The target was a TfoX N-terminal domain-containing protein: MDVTNSNADAINTYNELAQELAATNDDVTLGKMFGMPCINVNRKAFAGLFQDDMVFKLTGDAHAQALQLEGARLFDPSNMGRPMKEWVQVPFAHAASWAGMAAHALAYVGKR

Starting antibody Fv, with heavy (H:) and light (L:) chains each numbered sequentially: VH: EVTLKESGPALVKPTQTLTLTCTFSGFSLSTSNIGVGWIRQPPGKALEWLANIYSNDDKDYNPSLKNRLTISKDTSKNQVVLTMTNMDPVDTATYYCARIYRTRFDVWGQGTMVTVSS VL: DIQMTQSPSSLSASVGDRVTITCLASEDNEIAFAWYQQKPGKAPKLLIYAADILESGVPSRFSGSGSGTDYTLTISSLQPEDFATYYCQQASNYQVTFGGGTKVEIK

In silico complex, binder last:
Amino acid sequence: MDVTNSNADAINTYNELAQELAATNDDVTLGKMFGMPCINVNRKAFAGLFQDDMVFKLTGDAHAQALQLEGARLFDPSNMGRPMKEWVQVPFAHAASWAGMAAHALAYVGKR
Amino acid sequence: EVTLKESGPALVKPTQTLTLTCTFSGFSLSTSNIGVGWIRQPPGKALEWLANIYSNDDKDYNPSLKNRLTISKDTSKNQVVLTMTNMDPVDTATYYCARIYRTRFDVWGQGTMVTVSS
Amino acid sequence: DIQMTQSPSSLSASVGDRVTITCLASEDNEIAFAWYQQKPGKAPKLLIYAADILESGVPSRFSGSGSGTDYTLTISSLQPEDFATYYCQQASNYQVTFGGGTKVEIK
């Protein structure tokens, strides 16, 4: 799987979104953690790229709505059934929803 | 089942280049979200991160040491190599390699002690 | 520049005590925040990852908490085998940073 057109498309889609967020929000910066690209507000990570999917720190209605997308799930960094409660992994198949989820995550984490 | 082992010289003279090899088994750097990192620990002191290399050949270096470090991999040999130039007595430490699995150093080698003295 | 302040640098406690170790991070990335235990002469061992998820095989008396800049490792009832040095670790902004360590001594 790992070398497919979908992987390159996911990376490009993420990069365009991340660069737009950083360009339009003074407090947003781009980074990496253990090679995983991430997006930060005021030095706090709120989104990232994991494999072909995005992960978003969400709460409330945005969290619930993200989980209703087919194939979405709580982010499980161990892959051992111990997912993080506030982080939702949203497949590339729903990339059209990524910008909206990023906006909610930015608002949630930026207020903290 | 996952193991890593550091190898290299125990003694290095000041100004020389140190080359350390991490040989591992039970995983492959052809798998996504996997990497190997190097961490050192001077005697009696804290852990200090040096460098990471990932399956996609991306690399991260400790910015205070970046001009002295080079990390590379040979996926077919299950090896990662760290080179550190211009060694100094303050670089005396135990050097560890560790597997990066997703977001953590989950398995560590036993470490190898490197002494830098004239 | 990423800063990590771990406190205390050392502590002494009795078997059965509750022990708390704190790390203040200049960056907040709970996904890549971890705690390690290191016994004398041994390599570090992962205890907790993603701030509060216990690594397999680690006793349940260990727990992690926190987000933002404040992270805490708690040992709910200290045991003789918990004599060790503990390190927090943050990964953010293309770097990995360890705390200065906390040496836990058993009275």
């Amino acid at each position: 799987m790992d070398v497919t057109n979908s992987n390159a498309d996911a990376i490009n889609t993420y990069n365009e979104l991340a660069q737009e967020l950083a360009a339009t929000n003074d407090d947003v910066t781009l980074g990496k953690m253990f090679g995983m690209p991430c997006i930060n507000v005021n030095r706090k990570a709120f989104a990232g790229l994991f494999q072909d999917d995005m992960v978003f720190k969400l709460t409330g209605d945005a969290h619930a709505q993200a989980l209703q997308l087919e194939g979405a799930r709580l982010f499980d960094p161990s892959n051992m059934g111990r997912p993080m409660k506030e982080w939702v992994q949203v497949p590339f198949a729903h990339a059209a929803s990524w910008a909206g989820m990023a906006a909610h995550a930015l608002a949630y984490v930026g207020k903290r | 089942e996952v193991t890593l082992k550091e190898s290299g010289p125990a003694l290095v003279k000041p100004t020389q280049t140190l080359t350390l090899t991490c040989t591992f088994s039970g995983f492959s750097l052809s798998t996504s979200n996997i990497g190997v990192g190097w961490i050192r620990q001077p005697p009696g002191k804290a852990l200090e991160w040096l460098a990471n290399i990932y399956s996609n050949d991306d690399k991260d270096y400790n910015p205070s040491l970046k001009n002295r470090l080079t990390i590379s991999k040979d996926t077919s040999k299950n090896q990662v190599v760290l080179t550190m130039t211009n060694m100094d007595p303050v670089d005396t430490a135990t050097y560890y390699c560790a597997r990066i699995y997703r977001t953590r150093f989950d398995v560590w080698g036993q470490g190898t002690m490197v002494t830098v003295s004239s | 520049d990423i800063q990590m302040t771990q406190s205390p640098s050392s502590l002494s406690a009795s078997v059965g005590d509750r022990v708390t170790i704190t790390c203040l991070a200049s960056e907040d990335n709970e996904i890549a925040f971890a705690w390690y235990q290191q016994k004398p002469g041994k390599a570090p061992k992962l205890l907790i990852y993603a701030a509060d998820i216990l690594e397999s095989g680690v006793p349940s008396r260990f727990s992690g908490s926190g987000s933002g800049t404040d992270y805490t490792l708690t040992i709910s009832s200290l045991q003789p085998e918990d004599f060790a040095t503990y390190y927090c670790q943050q990964a953010s902004n293309y770097q990995v940073t360890f705390g200065g360590g906390t040496k836990v001594e058993i009275k």

All structures and binding changes were computational predictions rather than laboratory measurements.

The first candidate carried L:A32P, at a CDR-L1 alanine that rested against target M33 and F34. The mutation was predicted to make the antibody bind far worse than the starting design. No reliable bound arrangement emerged, so the proline's contacts were unknown. Its ring restricts the backbone and removes an amide hydrogen, which may have distorted the loop.

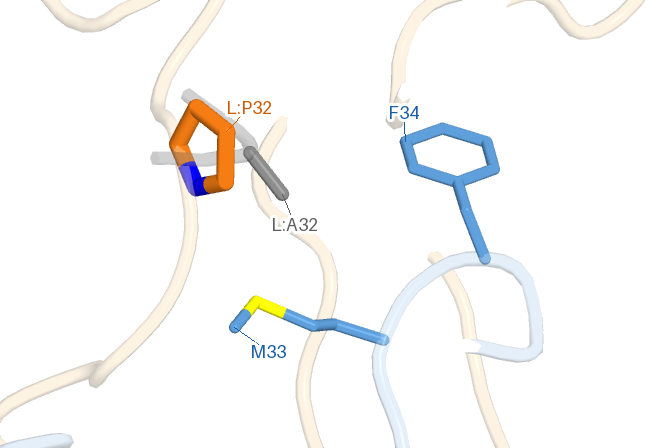
L:A32P overlaid on the starting pose, with the old side chain in gray, the new one in orange and target M33 and F34 in blue. Dashes in these pictures mark polar contacts in a single prediction; the text goes by what most predictions agree on, which may be fewer bonds.

H:N33V replaced a CDR-H1 asparagine that touched target F50 and hydrogen-bonded to target Q51. For this mutation, predicted binding was about steady, and the starting design was retained. Valine lost the hydrogen bond but lay against both residues, suggesting that nonpolar contact could stand in for it.

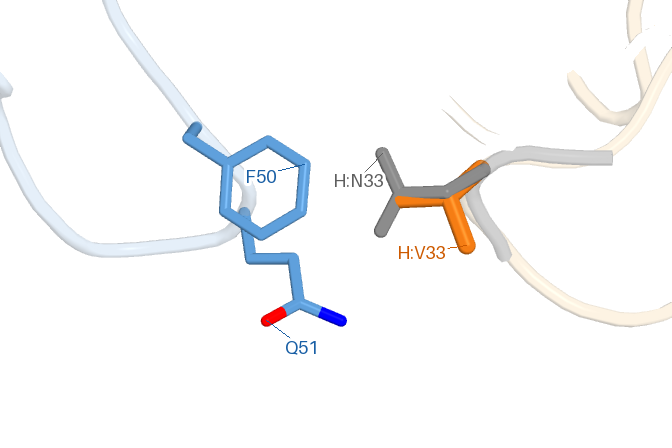
H:N33V beside target F50 and Q51.

L:A32Y placed an aromatic ring at the CDR-L1 alanine next to target M33 and F34. This form was predicted to grip the target far less tightly. Tyrosine contacted target M33, F34 and M36 and hydrogen-bonded to the M33 backbone, but its neighbors suffered. L:D28 lost its backbone bond to target A45, L:E30 its hydrogen bond to target W87, and L:I31 its contact with target M33. The added bulk probably displaced the loop.

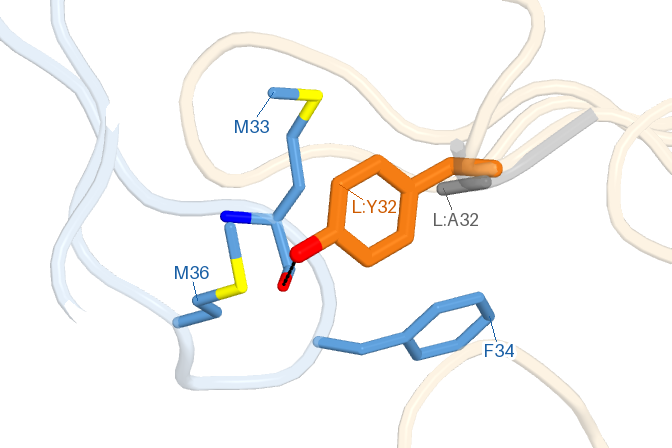
L:A32Y with target M33, F34 and M36.

In CDR-L2, L:I53E changed an isoleucine that lay against target R82. On this prediction, the mutation would make binding much weaker. Glutamate kept the contact and added a salt bridge to R82, while framework residue L:S67 lost its hydrogen bond to target R112. The new ion pair may not have repaid the cost of stripping water from a carboxylate and giving up a hydrophobic side chain.

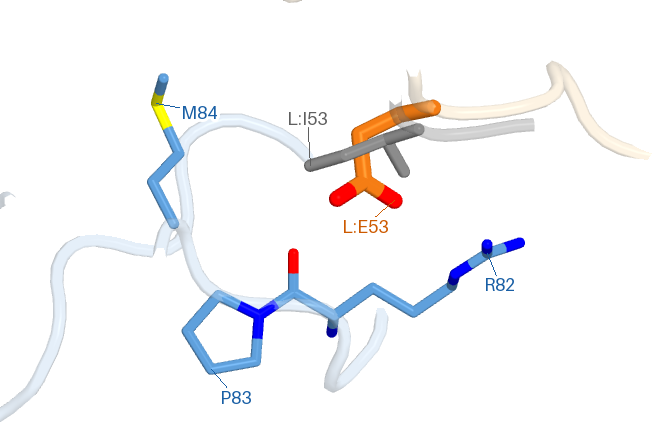
L:I53E near target R82, P83 and M84.

L:E30F replaced a CDR-L1 glutamate that formed a salt bridge with target K57, hydrogen-bonded to target W87 and touched target M84, though it also sat near the like charge of target E86. The mutant's modelled binding was greatly diminished. Phenylalanine contacted K57, M84 and W87 of the target without either polar interaction. Elsewhere, L:I31 reached target M36 and L:S67 lost its bond to target R112. Filling the site apparently could not replace the carboxylate.

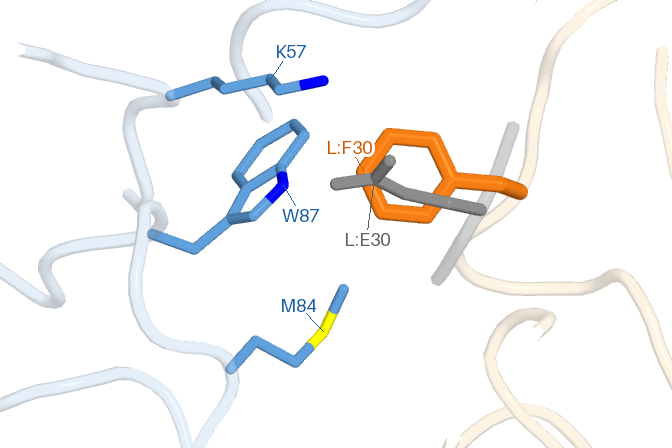
L:E30F among target K57, M84 and W87.

L:I53A shortened the CDR-L2 isoleucine beside target R82. This was predicted to make the antibody bind worse. Alanine still touched R82, and the L:D1 backbone gained a hydrogen bond to target R43, so the contacts alone did not explain the decline. Together with the glutamate result, it suggested a preference for a sizeable hydrophobic side chain here.

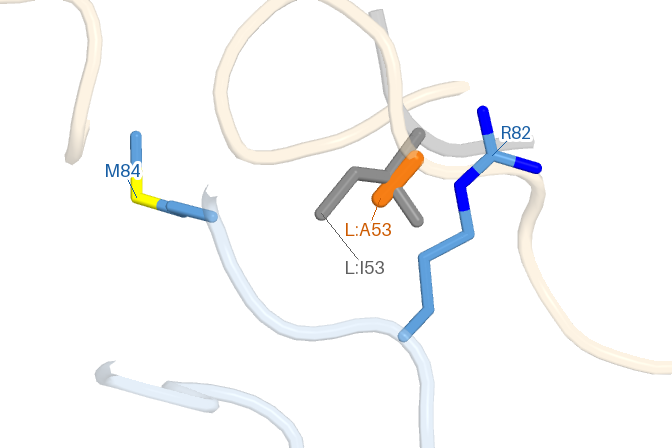
L:I53A with target R82 and M84.

The next candidate, L:E30S, put a small hydroxyl side chain in place of the glutamate that engaged target K57, M84 and W87. Computed binding was far lower, and the complex could not be modelled with confidence. Serine can form hydrogen bonds, but it lacks the charge to pair with the lysine and was probably too short to reach the tryptophan.

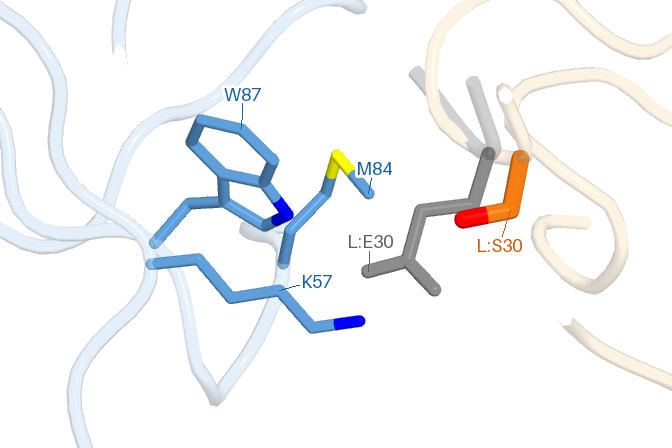
L:E30S shown with target K57, M84 and W87.

L:E30G removed that same side chain from beside target K57, M84 and W87 altogether. The glycine form was expected to hold the target far less tightly, and it yielded no dependable pose. With aromatic, small polar and absent side chains all faring poorly, loss of the carboxylate was the simplest shared explanation.

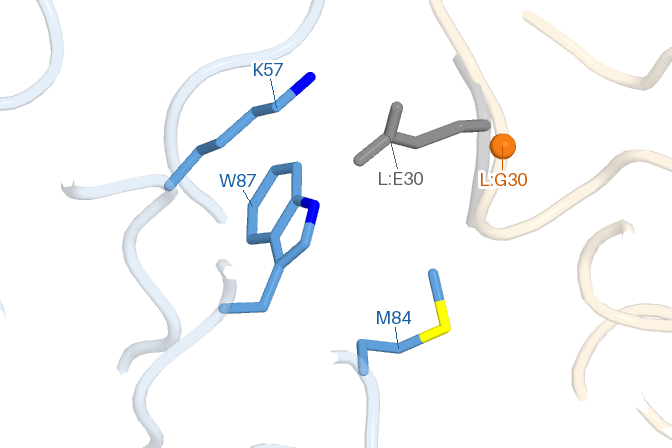
L:E30G and target residues K57, M84 and W87.

In CDR-L3, L:S92W enlarged a serine that only grazed target K32. According to the prediction, this would make binding much weaker. Tryptophan reached target N40 and R43, and no contacts were lost elsewhere, leaving the drop without a clear cause. One possibility was that the large ring fitted only with strain.

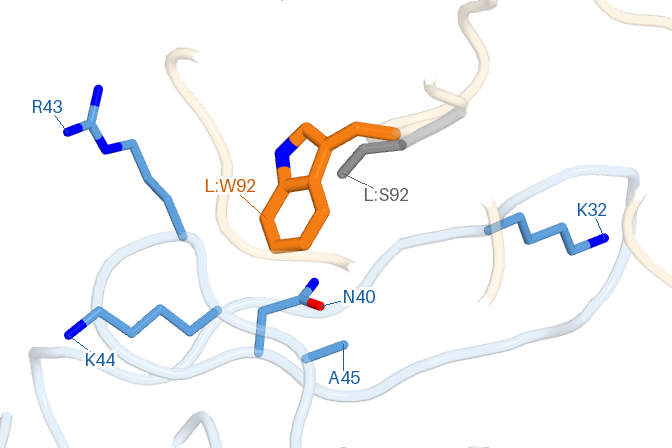
L:S92W with target K32, N40, R43, K44 and A45.

L:S92R gave the same serine position, at the fringe of target K32, a long, positively charged side chain. Predicted binding of the mutant was sharply diminished, and its placement on the target was uncertain. Size may again have been responsible, perhaps compounded by repulsion from target K32, R43 and K44.

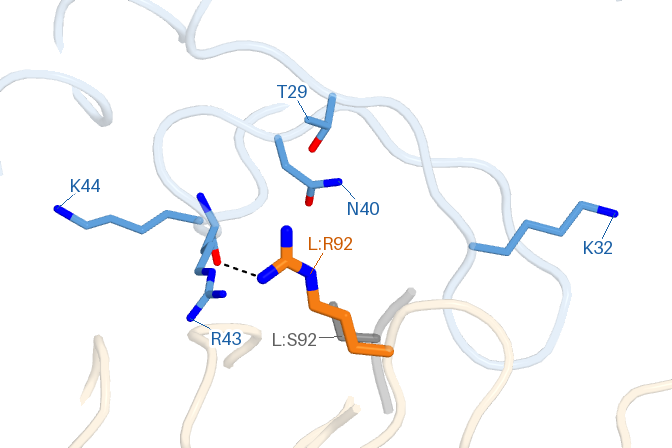
L:S92R near target K32, N40, R43 and K44.

Another candidate combined H:D60I in CDR-H2 with L:S92Y in CDR-L3. The original residues made only marginal contact with target G35 and K32, respectively. The pair was predicted to make the antibody bind far worse, and no trustworthy complex was obtained. This matched the other bulky replacements of L:S92, but the effect of the tyrosine could not be separated from that of H:D60I.

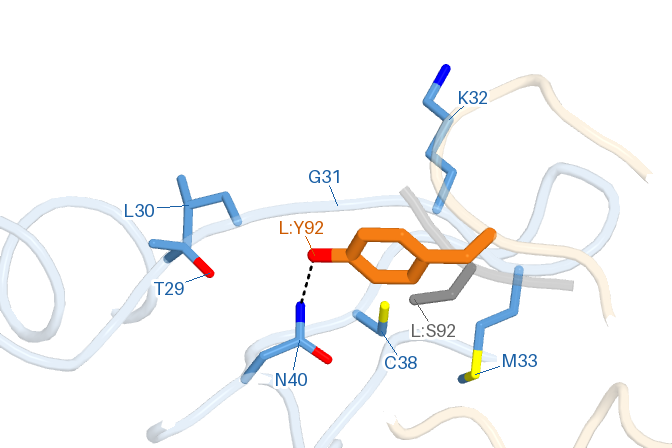
L:S92Y with target residues including K32, M33, C38 and N40.

H:Y54T replaced a CDR-H2 tyrosine that lay against target F34 and G35 and hydrogen-bonded to the G35 backbone. Modelled binding stayed roughly level, so the starting design remained the best design so far. Threonine scarcely reached either residue, and L:Q89 lost contact with target F34, while L:E30 settled against target W87. The tyrosine appeared dispensable, perhaps because H:I100, H:F105, L:A91 and L:V96 still surrounded target F34.

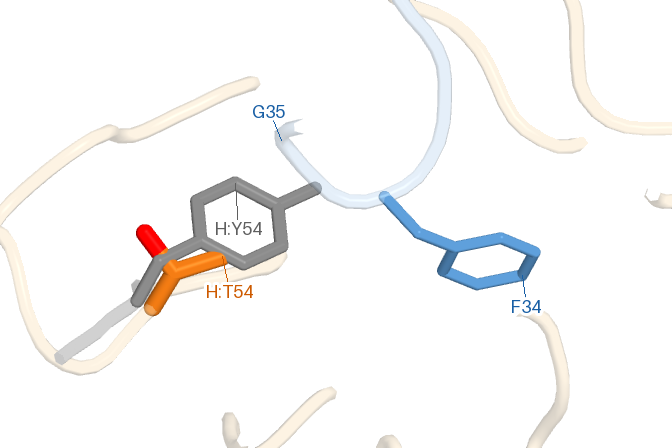
H:Y54T beside target F34 and G35.

L:Y94N changed a CDR-L3 tyrosine that leaned on target G31 and K32 and shared a backbone-to-backbone hydrogen bond with K32. The L:Y94N form was predicted to grip the target more tightly, and it became the best design so far. Asparagine kept the backbone bond without the ring's packing, and L:E30 gained close contact with target W87. The backbone pairing seemed to be what mattered here, and a smaller polar residue may have let it settle more easily.

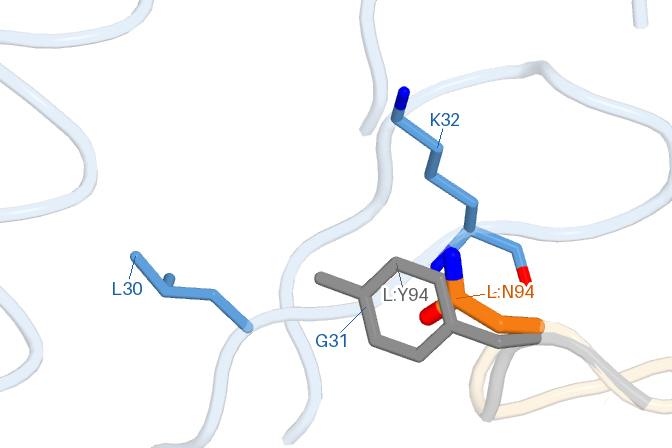
L:Y94N with target L30, G31 and K32.

With L:Y94N carried forward, H:R102S and L:D28Q were introduced together. The CDR-H3 arginine had contacted target F50, P77 and N79 and bonded to the target D76 backbone. The CDR-L1 aspartate had touched target K44 and paired its backbone with those of target R43 and A45. On this prediction, binding would be about the same, and neither mutation was kept. Serine touched target P77 and bonded to its backbone, glutamine preserved the aspartate's contacts, and L:E30 gained packing against target K57. Backbone bonding probably made L:D28 tolerant of change, although opposing effects of the two mutations could not be excluded.

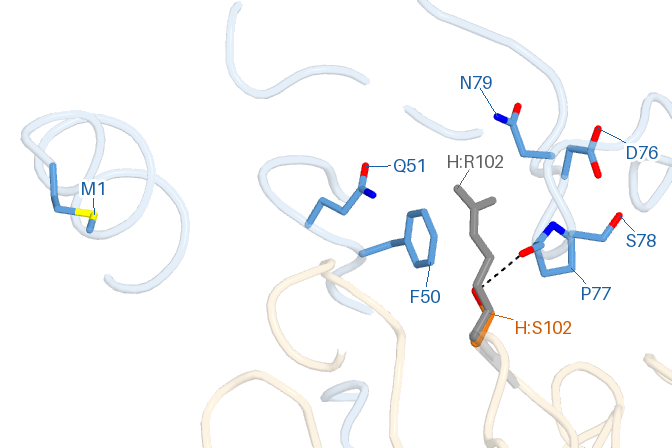
H:R102S with target F50, Q51, D76, P77, S78 and N79.

L:N93E altered a CDR-L3 asparagine whose backbone hydrogen-bonded to that of target K32. The mutant's computed binding was diminished relative to the best design so far. Glutamate retained the backbone bond and added a hydrogen bond to target N40, but H:R102 lost its bond to the target D76 backbone and its contact with target N79. The local gain may have come with an unfavorable shift elsewhere in the interface.

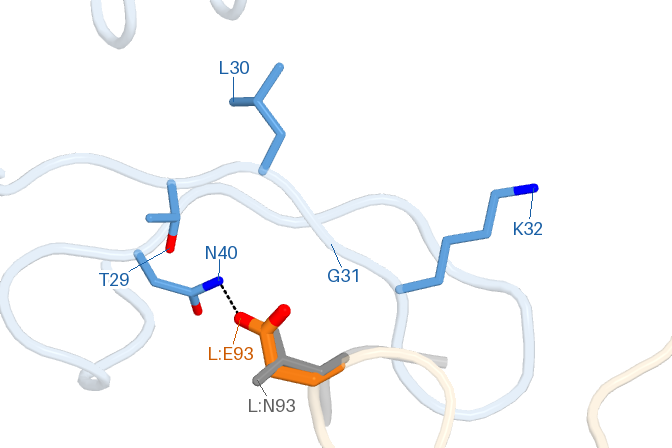
L:N93E near target T29, L30, G31, K32 and N40.

The next candidate paired L:E27D with L:S92A. The CDR-L1 glutamate had formed a salt bridge with target R43, while the CDR-L3 serine lightly brushed target K32, M33 and N40. Together, the mutations were predicted to make the antibody bind better, and both joined L:Y94N in the best design so far. Aspartate maintained the contact and salt bridge with target R43, and alanine only skimmed target K32. A shorter acid might pair with less loss of flexibility, and alanine kept its position small, but the contacts changed little and neither mutation could be credited alone.

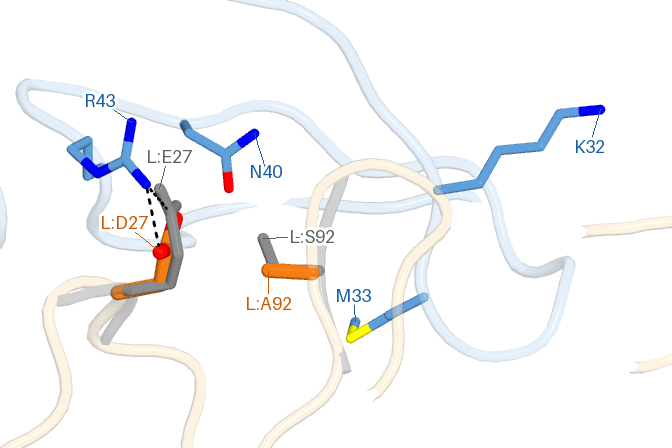
L:E27D and L:S92A with target K32, M33, N40 and R43.

On that background, L:A32G removed the CDR-L1 methyl group that touched target M33 and F34. For L:A32G, predicted binding was higher, and the mutation was carried forward. Glycine itself hardly met either residue. However, H:T103 in CDR-H3 now contacted target M33 and L:N94 gained a further hydrogen bond to the target K32 backbone, while L:E30 lost contact with target M84. The extra room probably let target K32 to F34 seat more closely between the loops, consistent with the poor predictions for the larger proline and tyrosine.

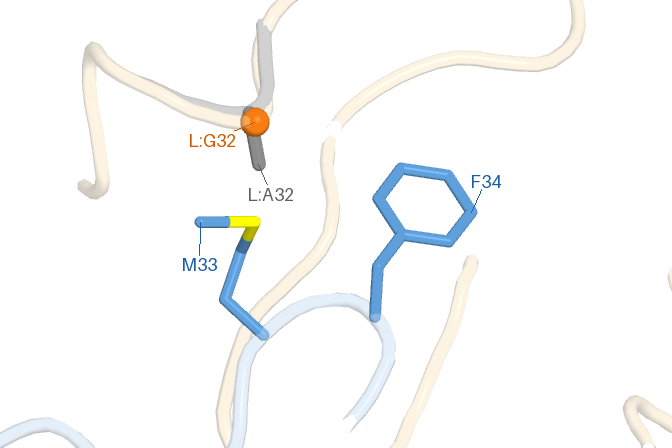
L:A32G beside target M33 and F34.

L:N94Q lengthened the CDR-L3 asparagine, which bonded to the target K32 backbone through both its main chain and its side chain. This form was predicted to grip the target about as tightly as the best design so far, and asparagine was retained. Glutamine preserved that bonding and added contact with target G31 and K32. Either amide seemed able to serve, with no evident benefit from the extra packing.

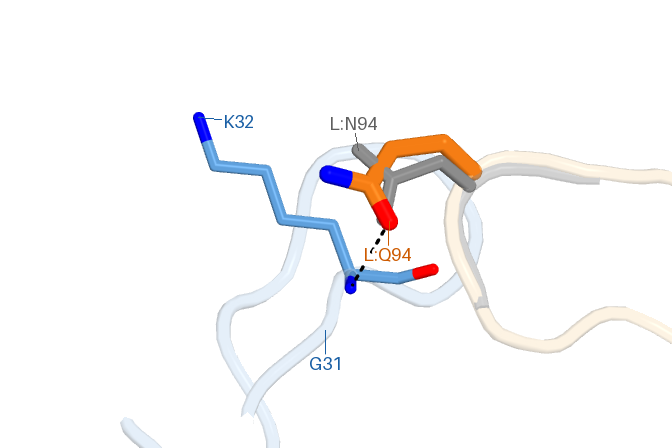
L:N94Q with target G31 and K32.

The best design overall carried L:E27D, L:A32G, L:S92A and L:Y94N. It was predicted to bind far better than the starting design, and its interface was modelled with confidence.

Final sequence: VH: EVTLKESGPALVKPTQTLTLTCTFSGFSLSTSNIGVGWIRQPPGKALEWLANIYSNDDKDYNPSLKNRLTISKDTSKNQVVLTMTNMDPVDTATYYCARIYRTRFDVWGQGTMVTVSS VL: DIQMTQSPSSLSASVGDRVTITCLASDDNEIGFAWYQQKPGKAPKLLIYAADILESGVPSRFSGSGSGTDYTLTISSLQPEDFATYYCQQAANNQVTFGGGTKVEIK

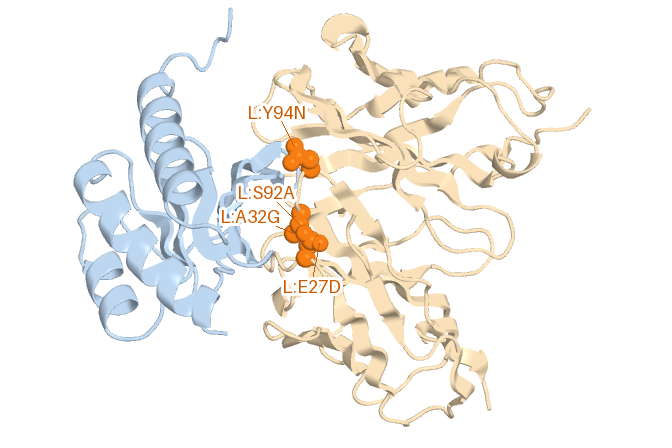
The whole final complex, with the target in pale blue, the binder in pale orange and the side chains that differ from the start as orange spheres.

Overall, the predictions favored a binder that enclosed the target strand at K32, M33 and F34 without crowding it. H:I100, H:F105, L:A91 and L:V96 gave target F34 nonpolar surroundings, L:I31 contacted target M33, F75, M84 and W87, and H:D58 paired with target K32, although none of these binder positions was varied. Backbone hydrogen bonds tied L:D28 to target R43 and A45, and L:N93 and L:N94 to target K32.

Among the varied light-chain positions, the predictions favored glutamate at 30 for target K57 and W87, hydrophobic isoleucine at 53 against target R82, glycine at 32 and an amide side chain at 94. Aspartate at 27, facing target R43, and alanine at 92 were favored as a pair. H:N33 and H:Y54 tolerated the replacements tried, as did H:R102 and L:D28 when changed together. The light-chain changes to avoid were removal of the carboxylate at 30, proline or bulk at 32, large residues at 92, alanine or glutamate at 53, and glutamate at 93. Several of these added a salt bridge, hydrogen bond or packing contact and still lowered predicted binding.